# Editing a minibinder against an OmpR/PhoB-type domain

The target is an OmpR/PhoB-type domain-containing protein from unclassified Candidatus Peregrinibacteria.

Target sequence: MIATHQATPKEFLIKNVRAASPPASRVEANTFTVECGHLKIDMLTRRFFVGSNFIFLRNKEFSLITYFVKNIGRVVSRTQILEEVWDRNIFCPTNTVDVHVSSLRRKIKKHLKHDLIKTVHCVGYIFEI

Starting binder sequence: MSEKETEEIMETVYDYLEMALEAESSKEAEEYLKMAEEIAKNLDEEDKETFYYLFEKIKKYRQ

Modelled complex:
């Protein structure tokens, strides 16, 4: 795996580029960027940053953090995560959610002092800044 | 062990854990779990704790 930090133009610095930006064709040559606290998500290139650090994510890890940000502050069950992130592959055991959350949580934690993804015992997970 | 080496090991460990979940038989799953555990020997204590938490859950699932 070869992951290189790619400095993206100023779009990564603007949290509401998606919300207030013109149609993708105008801004796009660059990115659709979502910012959430110290996190930056480039939806076009599927790149993830914590602060200024590029963090390599696997496909499911990227989809997972995107889902968590979309549901910030709301408890989501393992079944909901499986349905939405694994896209109707409901025959996968929910344990696969725990494996991917563990990997994602570990990658974020190495760059922040805070655990942004918290386990809600017997229910699921909650993402909080 | 360098941070880059640790990240590579953890990626491999997570791969084997997923393979154990996707395995067609309990015997095949046990082989992947064994591979993951062998590689996990090189992890620091914090990462080993994370590994064994998942390892035991998966092992119980595949019984």
């Amino acid at each position: 795996m070869i992951a290189t930090h790619q400095a993206t133009p100023k779009e990564f610095l603007i949290k509401n580029v998606r919300a207030a930006s013109p149609p993708a064709s105008r801004v796009e040559a660059n990115t659709f960027t979502v910012e959430c606290g110290h996190l930056k998500i480039d939806m076009l290139t599927r790149r993830f940053f914590v602060g200024s650090n590029f963090i390599f994510l696997r496909n499911k890890e990227f989809s997972l953090i995107t889902y968590f940000v979309k549901n910030i502050g709301r408890v989501v069950s393992r079944t909901q995560i499986l349905e939405e992130v694994w896209d109707r592959n409901i025959f996968c055991p929910t344990n696969t959610v725990d494996v991917h959350v563990s990997s994602l949580r570990r990658k974020i934690k190495k760059h922040l002092k805070h655990d942004l993804i918290k386990t809600v015992h017997c229910v699921g997970y909650i993402f909080e800044i | 062990m360098s941070e880059k080496e640790t990240e590579e090991i953890m990626e491999t460990v997570y791969d084997y854990l997923e393979m154990a979940l996707e395995a067609e038989s309990s015997k095949e799953a046990e082989e992947y779990l064994k591979m993951a555990e062998e590689i996990a020997k090189n992890l620091d204590e914090e990462d080993k704790e994370t590994f064994y938490y998942l390892f035991e859950k998966i092992k119980k699932y595949r019984q």

All structures and effects on binding described here come from computational prediction, not from laboratory measurement.

## Threonine 6 to valine and glutamate 46 to arginine

The binder's Thr6, in helix 1, grazes the target's Arg106, while Glu46, in helix 3, grazes the target's Lys109. This pair of edits is predicted to be roughly neutral for binding. Neither new residue holds a steady contact, and the binder adopts a different pose. The starting design remains the running best.

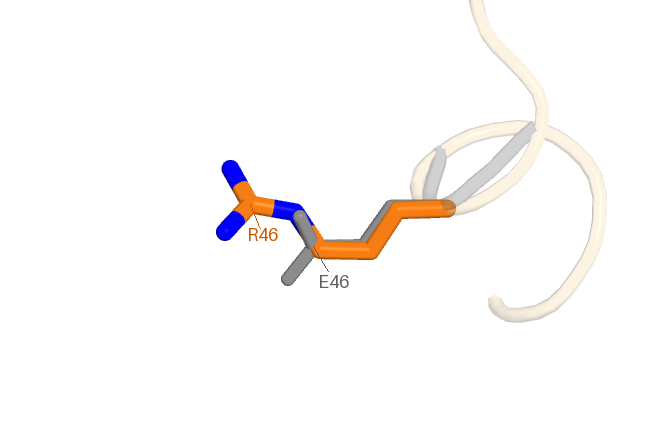
Glutamate 46 to arginine, with the old side chain gray and the new one orange; target residues, blue in the close-ups, are too distant to appear here. Each close-up shows one of several predicted models, with close polar atoms joined by dashes; the text counts only contacts that most of the models share.

## Aspartate 15 to proline

Asp15, in binder helix 1, forms a salt bridge with the target's Arg58. In silico, the variant's affinity falls far below the running best, and no reliable pose emerges. Proline removes the charge and cannot donate a helical backbone hydrogen bond, either of which could explain the loss.

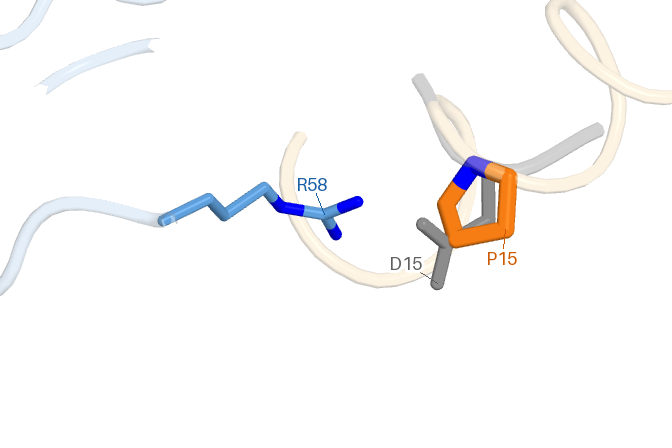
Aspartate 15 to proline, beside the target's Arg58.

## Glutamate 22 to glutamine

The binder's Glu22, in helix 1, has no steady target contact. With glutamine here, predicted binding is greatly enhanced, and the variant becomes the running best. Gln22 just brushes the target's Pro93, while the binder's distant Glu3 gains a salt bridge to the target's Lys110. A neutral amide may sit more comfortably at this edge, but the contacts hardly explain so large a gain.

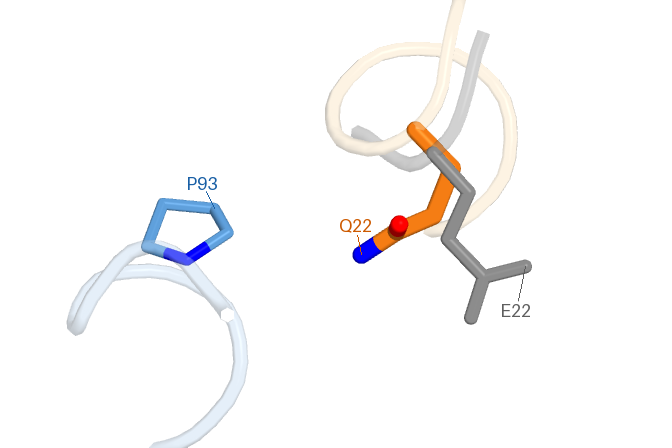
Glutamate 22 to glutamine, near the target's Pro93.

## Glutamate 18 to glutamine

Glu18, in binder helix 1, hydrogen-bonds to the target's Thr96 and rests against His100. Given glutamine here, the binder will likely bind much worse. Gln18 lies against the target's Val99 and His100 and hydrogen-bonds to the histidine, but the Thr96 bond is gone. Since the side chains are similar in shape, the carboxylate itself probably matters.

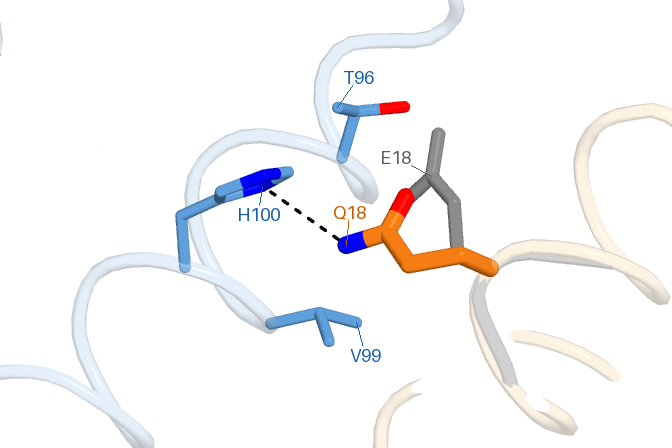
Glutamate 18 to glutamine, with the target's Thr96, Val99 and His100.

## Glutamate 46 to leucine

In the running best, the binder's Glu46 forms a salt bridge with the target's Lys109. Leucine is predicted to be strongly unfavorable for binding. It finds no lasting contact, and the pose changes. The lost charge pair is a plausible cause: the arginine tolerated earlier entered a design in which Glu46 only grazed the lysine.

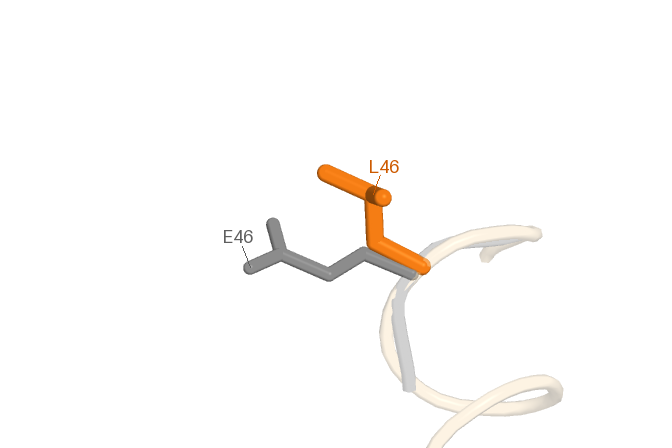
Glutamate 46 to leucine, with no target residue near enough to draw.

## Lysine 57 to serine and isoleucine 58 to valine

In binder helix 3, Lys57 pairs with the target's Asp98 but also lies near the like-charged Arg78. The binder's Ile58 lightly touches the target's Asn95 and Val99. The prediction is a much worse binder, with no dependable pose. Both side chains shrink, and this variant alone cannot show which edit is responsible.

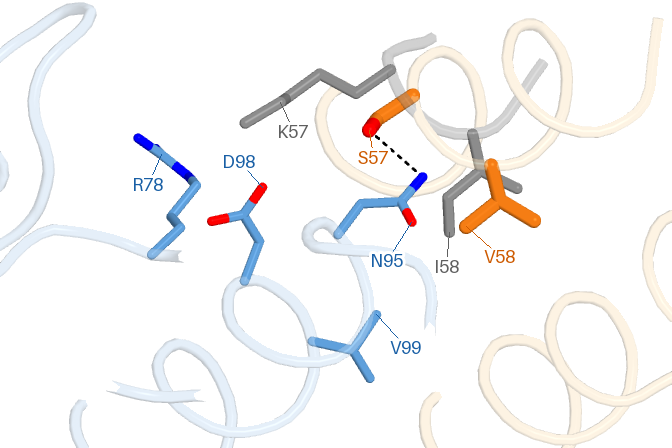
Lysine 57 to serine and isoleucine 58 to valine, with the target's Arg78, Asn95, Asp98 and Val99.

## Glutamate 7 to glutamine and leucine 21 to phenylalanine

In binder helix 1, Glu7 forms a salt bridge with the target's Arg106 and leans on Lys110. The binder's Leu21 nestles against the target's Pro93, Asn95 and Thr96. On the prediction, this pair loses heavily, and the complex cannot be modelled with confidence. The missing charge, crowding by the aromatic ring, or both could be at fault.

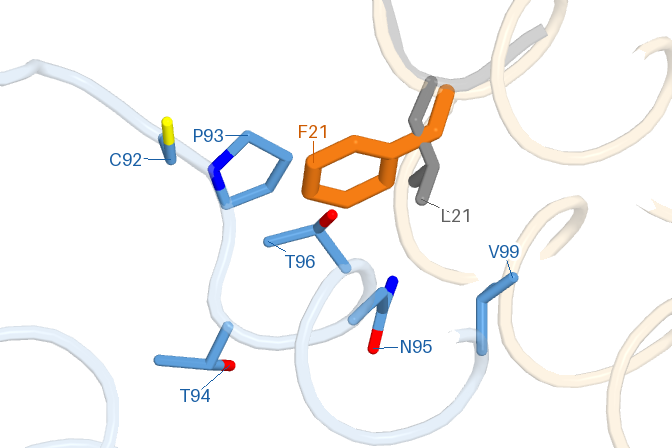
Leucine 21 to phenylalanine, beside target residues including Pro93, Asn95 and Thr96.

## Glutamate 11 to aspartate and glutamate 30 to methionine

Glu11, in binder helix 1, makes salt bridges with the target's Arg58 and Lys107. Glu30, in helix 2, has no steady target contact. Computed affinity improves, and both edits enter the running best.

Asp11 keeps the Lys107 bridge and rests against Arg58, though it sits near the target's like-charged Glu61. Met30 stays off the interface, while the binder's Asp47 now packs against the target's Arg106. The shorter acid may let the binder settle better, but neither edit can be credited alone.

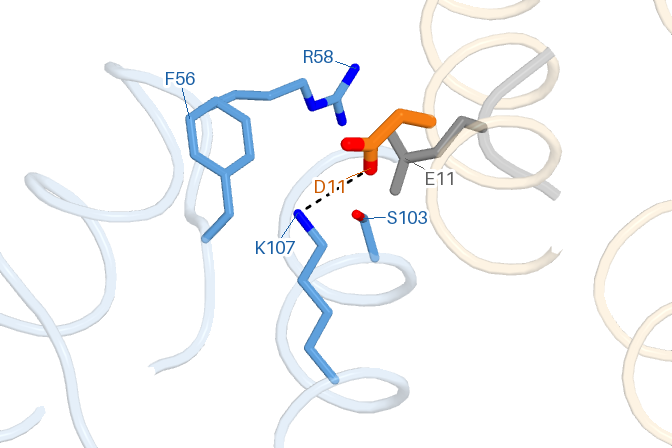
Glutamate 11 to aspartate, with the target's Phe56, Arg58, Ser103 and Lys107.

## Glutamate 3 to tryptophan and threonine 50 to histidine

Glu3, in binder helix 1, lies against the target's Lys110 and forms a salt bridge with it. Thr50, in helix 3, skims the target's Ser102. In this variant, predicted binding is sharply diminished, and no convincing pose appears. A charge pair is removed and bulky rings are added at both positions, so the cause is uncertain.

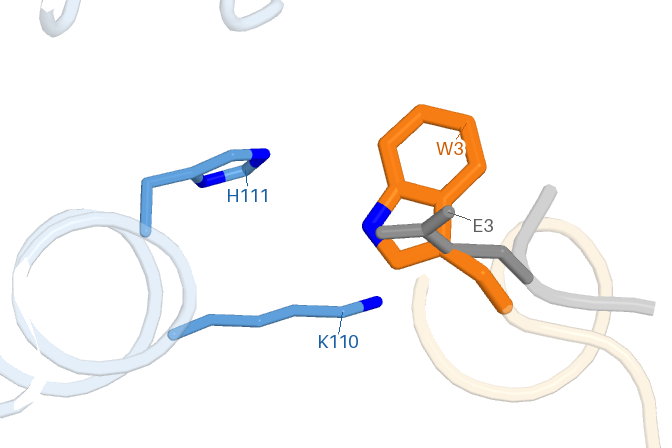
Glutamate 3 to tryptophan, near the target's Lys110 and His111.

## Tyrosine 14 to phenylalanine and leucine 21 to histidine

The binder's Tyr14, in helix 1, covers the target's Val99, Ser102 and Ser103 and hydrogen-bonds to Ser102. Leu21 sits against the target's Pro93, Asn95 and Thr96. With these edits, the binder is expected to bind far worse, and its placement becomes uncertain. Phenylalanine lacks the hydrogen-bonding hydroxyl, while histidine puts a polar ring in place of an aliphatic chain. Either could disturb the fit.

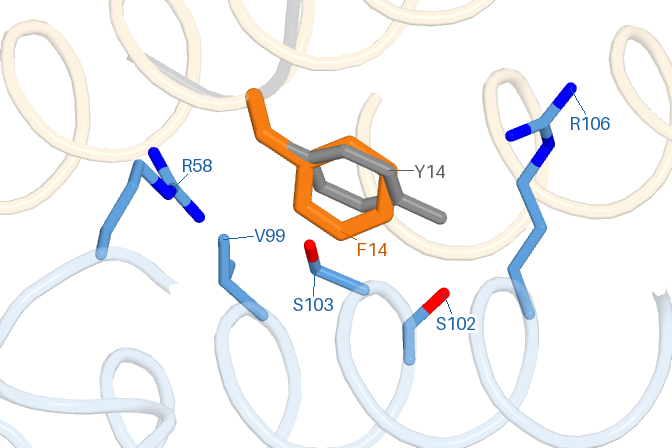
Tyrosine 14 to phenylalanine, with target residues including Val99, Ser102 and Ser103.

## Glutamate 46 to lysine

The binder's Glu46 still pairs with the target's Lys109. Lysine is computed to be highly unfavorable for binding, leaving no trustworthy pose. It presumably turns attraction into repulsion. Together with the leucine result, this suggests that the acid matters in designs where the salt bridge has formed.

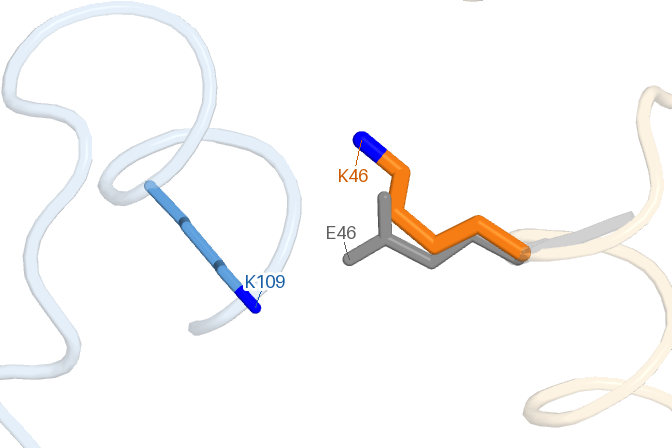
Glutamate 46 to lysine, near the target's Lys109.

## Isoleucine 58 to lysine

The binder's Ile58 makes only glancing contact with the target's Val99. The modelled result is a far weaker binder without a settled pose. So light a contact does not explain this. Ile58 may help support the binder's own helices, which would also fit the loss in the variant containing valine here.

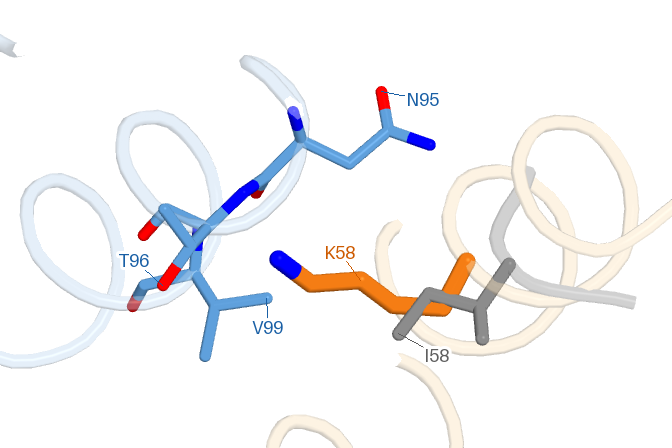
Isoleucine 58 to lysine, with the target's Asn95, Thr96 and Val99.

## Glutamate 56 to glycine and lysine 57 to serine

Glu56, in binder helix 3, has no steady target contact. Lys57 still pairs with the target's Asp98, close to Arg78. The prediction makes this pair a winner, and both edits join the running best.

Ser57 hydrogen-bonds to the target's Asn95, with backbone bonding as well. Gly56 makes no lasting contact, and the binder's Glu3 loses its bridge to the target's Lys110. The new bonds and relief from repulsion by Arg78 may outweigh the lost salt bridges, although glycine could also contribute. Serine 57 appeared earlier in a much poorer variant, so that loss may reflect the accompanying valine 58 or the different background.

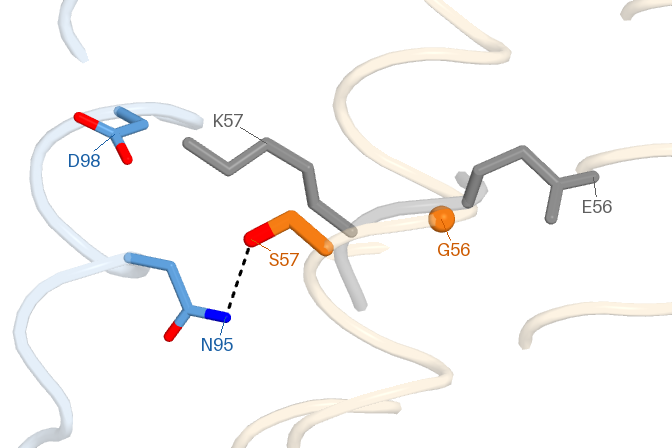
Glutamate 56 to glycine and lysine 57 to serine, with the target's Asn95 and Asp98.

## Lysine 4 to isoleucine and serine 26 to lysine

Neither Lys4, in binder helix 1, nor Ser26, in helix 2, steadily touches the target. In silico, the variant's affinity is about on par with the running best, and the edits are not kept. Both new residues also stay clear of the target, which probably explains the tolerance.

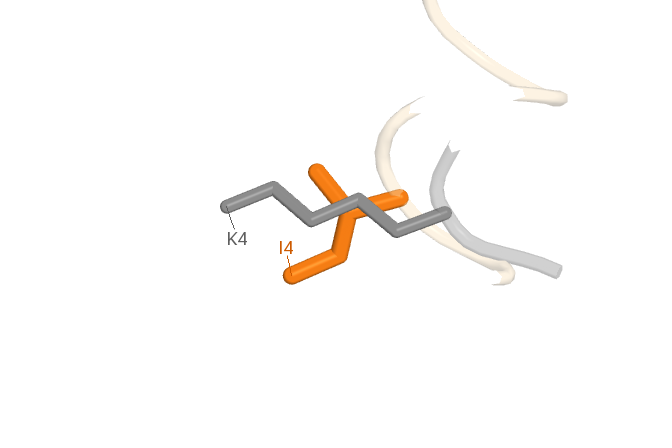
Lysine 4 to isoleucine, with no target residue within drawing range.

## Leucine 21 to isoleucine and serine 57 to valine

The binder's Leu21 now rests on the target's Asn95 and Thr96, and Ser57 hydrogen-bonds to Asn95. With these edits, predicted binding is diminished.

Ile21 reaches further across the target, adding Pro93 and Val99, but Val57 only brushes Asn95. The binder's Glu18 shifts its hydrogen bond from the target's His100 to Thr96, binder Leu54 leaves target Val99, and binder Asp11 gains a backbone hydrogen bond to target Arg58. The added contacts apparently fail to offset the lost ones, though the two edits cannot be separated.

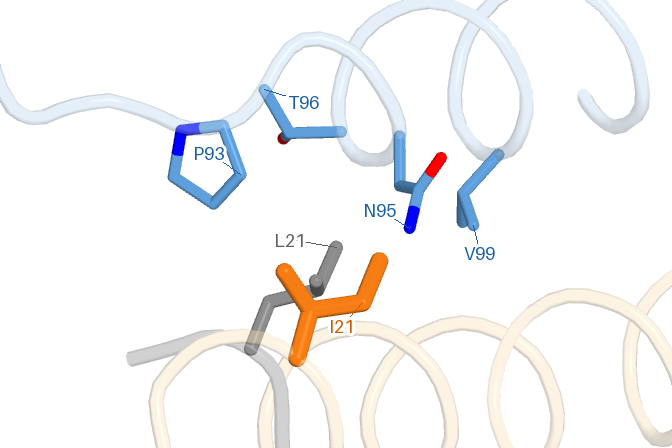
Leucine 21 to isoleucine, with the target's Pro93, Asn95, Thr96 and Val99.

## Aspartate 15 to serine and leucine 54 to phenylalanine

The binder's Asp15 pairs with the target's Arg58, and Leu54, in helix 3, lies against the target's Asp98 and Val99. Given these edits, the binder will likely bind much worse, and no credible pose is found. Like proline, serine gives up the salt bridge, but the larger phenylalanine may also crowd the target's helix.

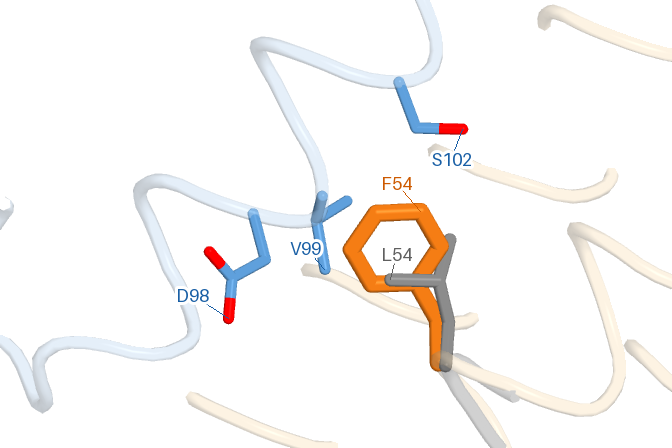
Leucine 54 to phenylalanine, with the target's Asp98, Val99 and Ser102.

## Methionine 19 to aspartate

Met19, in binder helix 1, has no steady target contact. Aspartate is predicted to be about neutral for binding and is not carried forward. It too stays off the target. The binder's Asp11 gains a salt bridge and backbone hydrogen bond to the target's Arg58, and binder Tyr14 packs against target Val99, while binder Glu18 loses its bond to target His100. These shifts may roughly cancel.

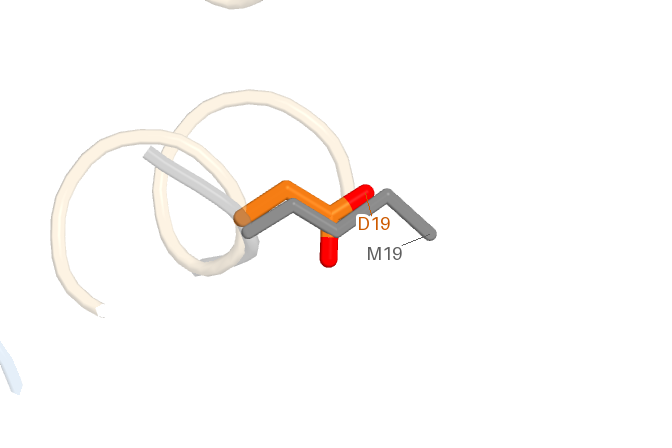
Methionine 19 to aspartate, with no target residue close enough to show.

## Aspartate 11 to isoleucine

The binder's Asp11 pairs with the target's Lys107 while lying near the like-charged Glu61. The prediction is a much poorer binder, so the running best stands. Ile11 only skims the target's Arg58, and the pose shifts. Both acids seen here bridge to Lys107, suggesting that this attraction is worth more than relief from Glu61.

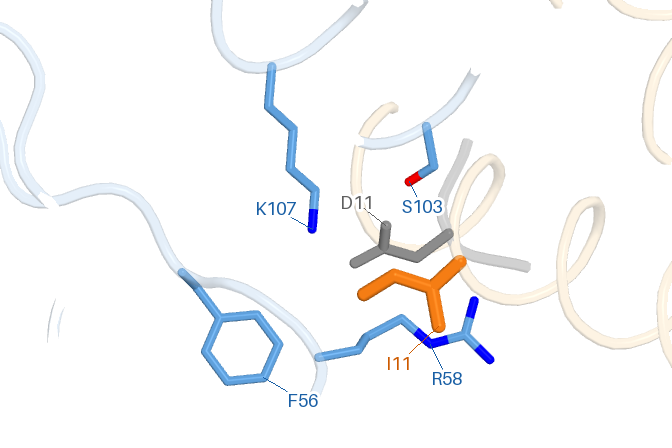
Aspartate 11 to isoleucine, with the target's Phe56, Arg58, Ser103 and Lys107.

## The overall best design

The best design carries glutamate 11 to aspartate, glutamate 22 to glutamine, glutamate 30 to methionine, glutamate 56 to glycine and lysine 57 to serine. It is predicted to bind far better than the starting design, through a confidently modelled interface.

Final binder sequence: MSEKETEEIMDTVYDYLEMALQAESSKEAMEYLKMAEEIAKNLDEEDKETFYYLFGSIKKYRQ

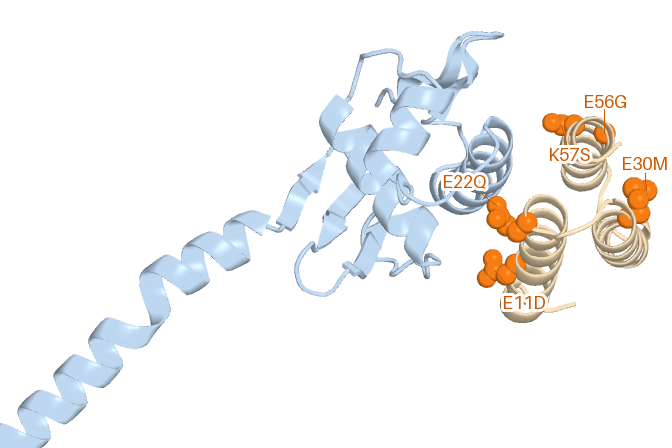
The final complex, with the target pale blue, the binder pale orange and the side chains that differ from the start as orange spheres.

## What the target wants from a binder

The predictions favor acidic binder residues facing the target's basic patch: Glu7 toward Arg106 and Lys110, Asp11 toward Lys107, Asp15 toward Arg58, Glu46 toward Lys109 and Asp47 toward Arg106. They also favor glutamate at binder position 18, beside the target's His100, but neutral glutamine at 22.

Alongside these charges, the modelled interface uses Tyr14 to cover and hydrogen-bond to the target's Ser102, and a small polar serine at 57 to engage the target's Asn95. Nonpolar binder side chains supply the packing: Met10 on the target's Arg106, Leu17 on Val99, Leu21 on Asn95 and Thr96, and Leu54 on Asp98 and Val99. The ring of the binder's Tyr61 rests on the target's Pro93.

The predictions argue against removing the acids at binder positions 11, 15, 18 and 46, placing proline at 15, or putting lysine at 58. Rings at 21 or 54 also look risky, though they appear only in paired edits. Positions 4, 19 and 26 tolerate the changes tried, but lack of contact does not guarantee indifference, as position 22 shows.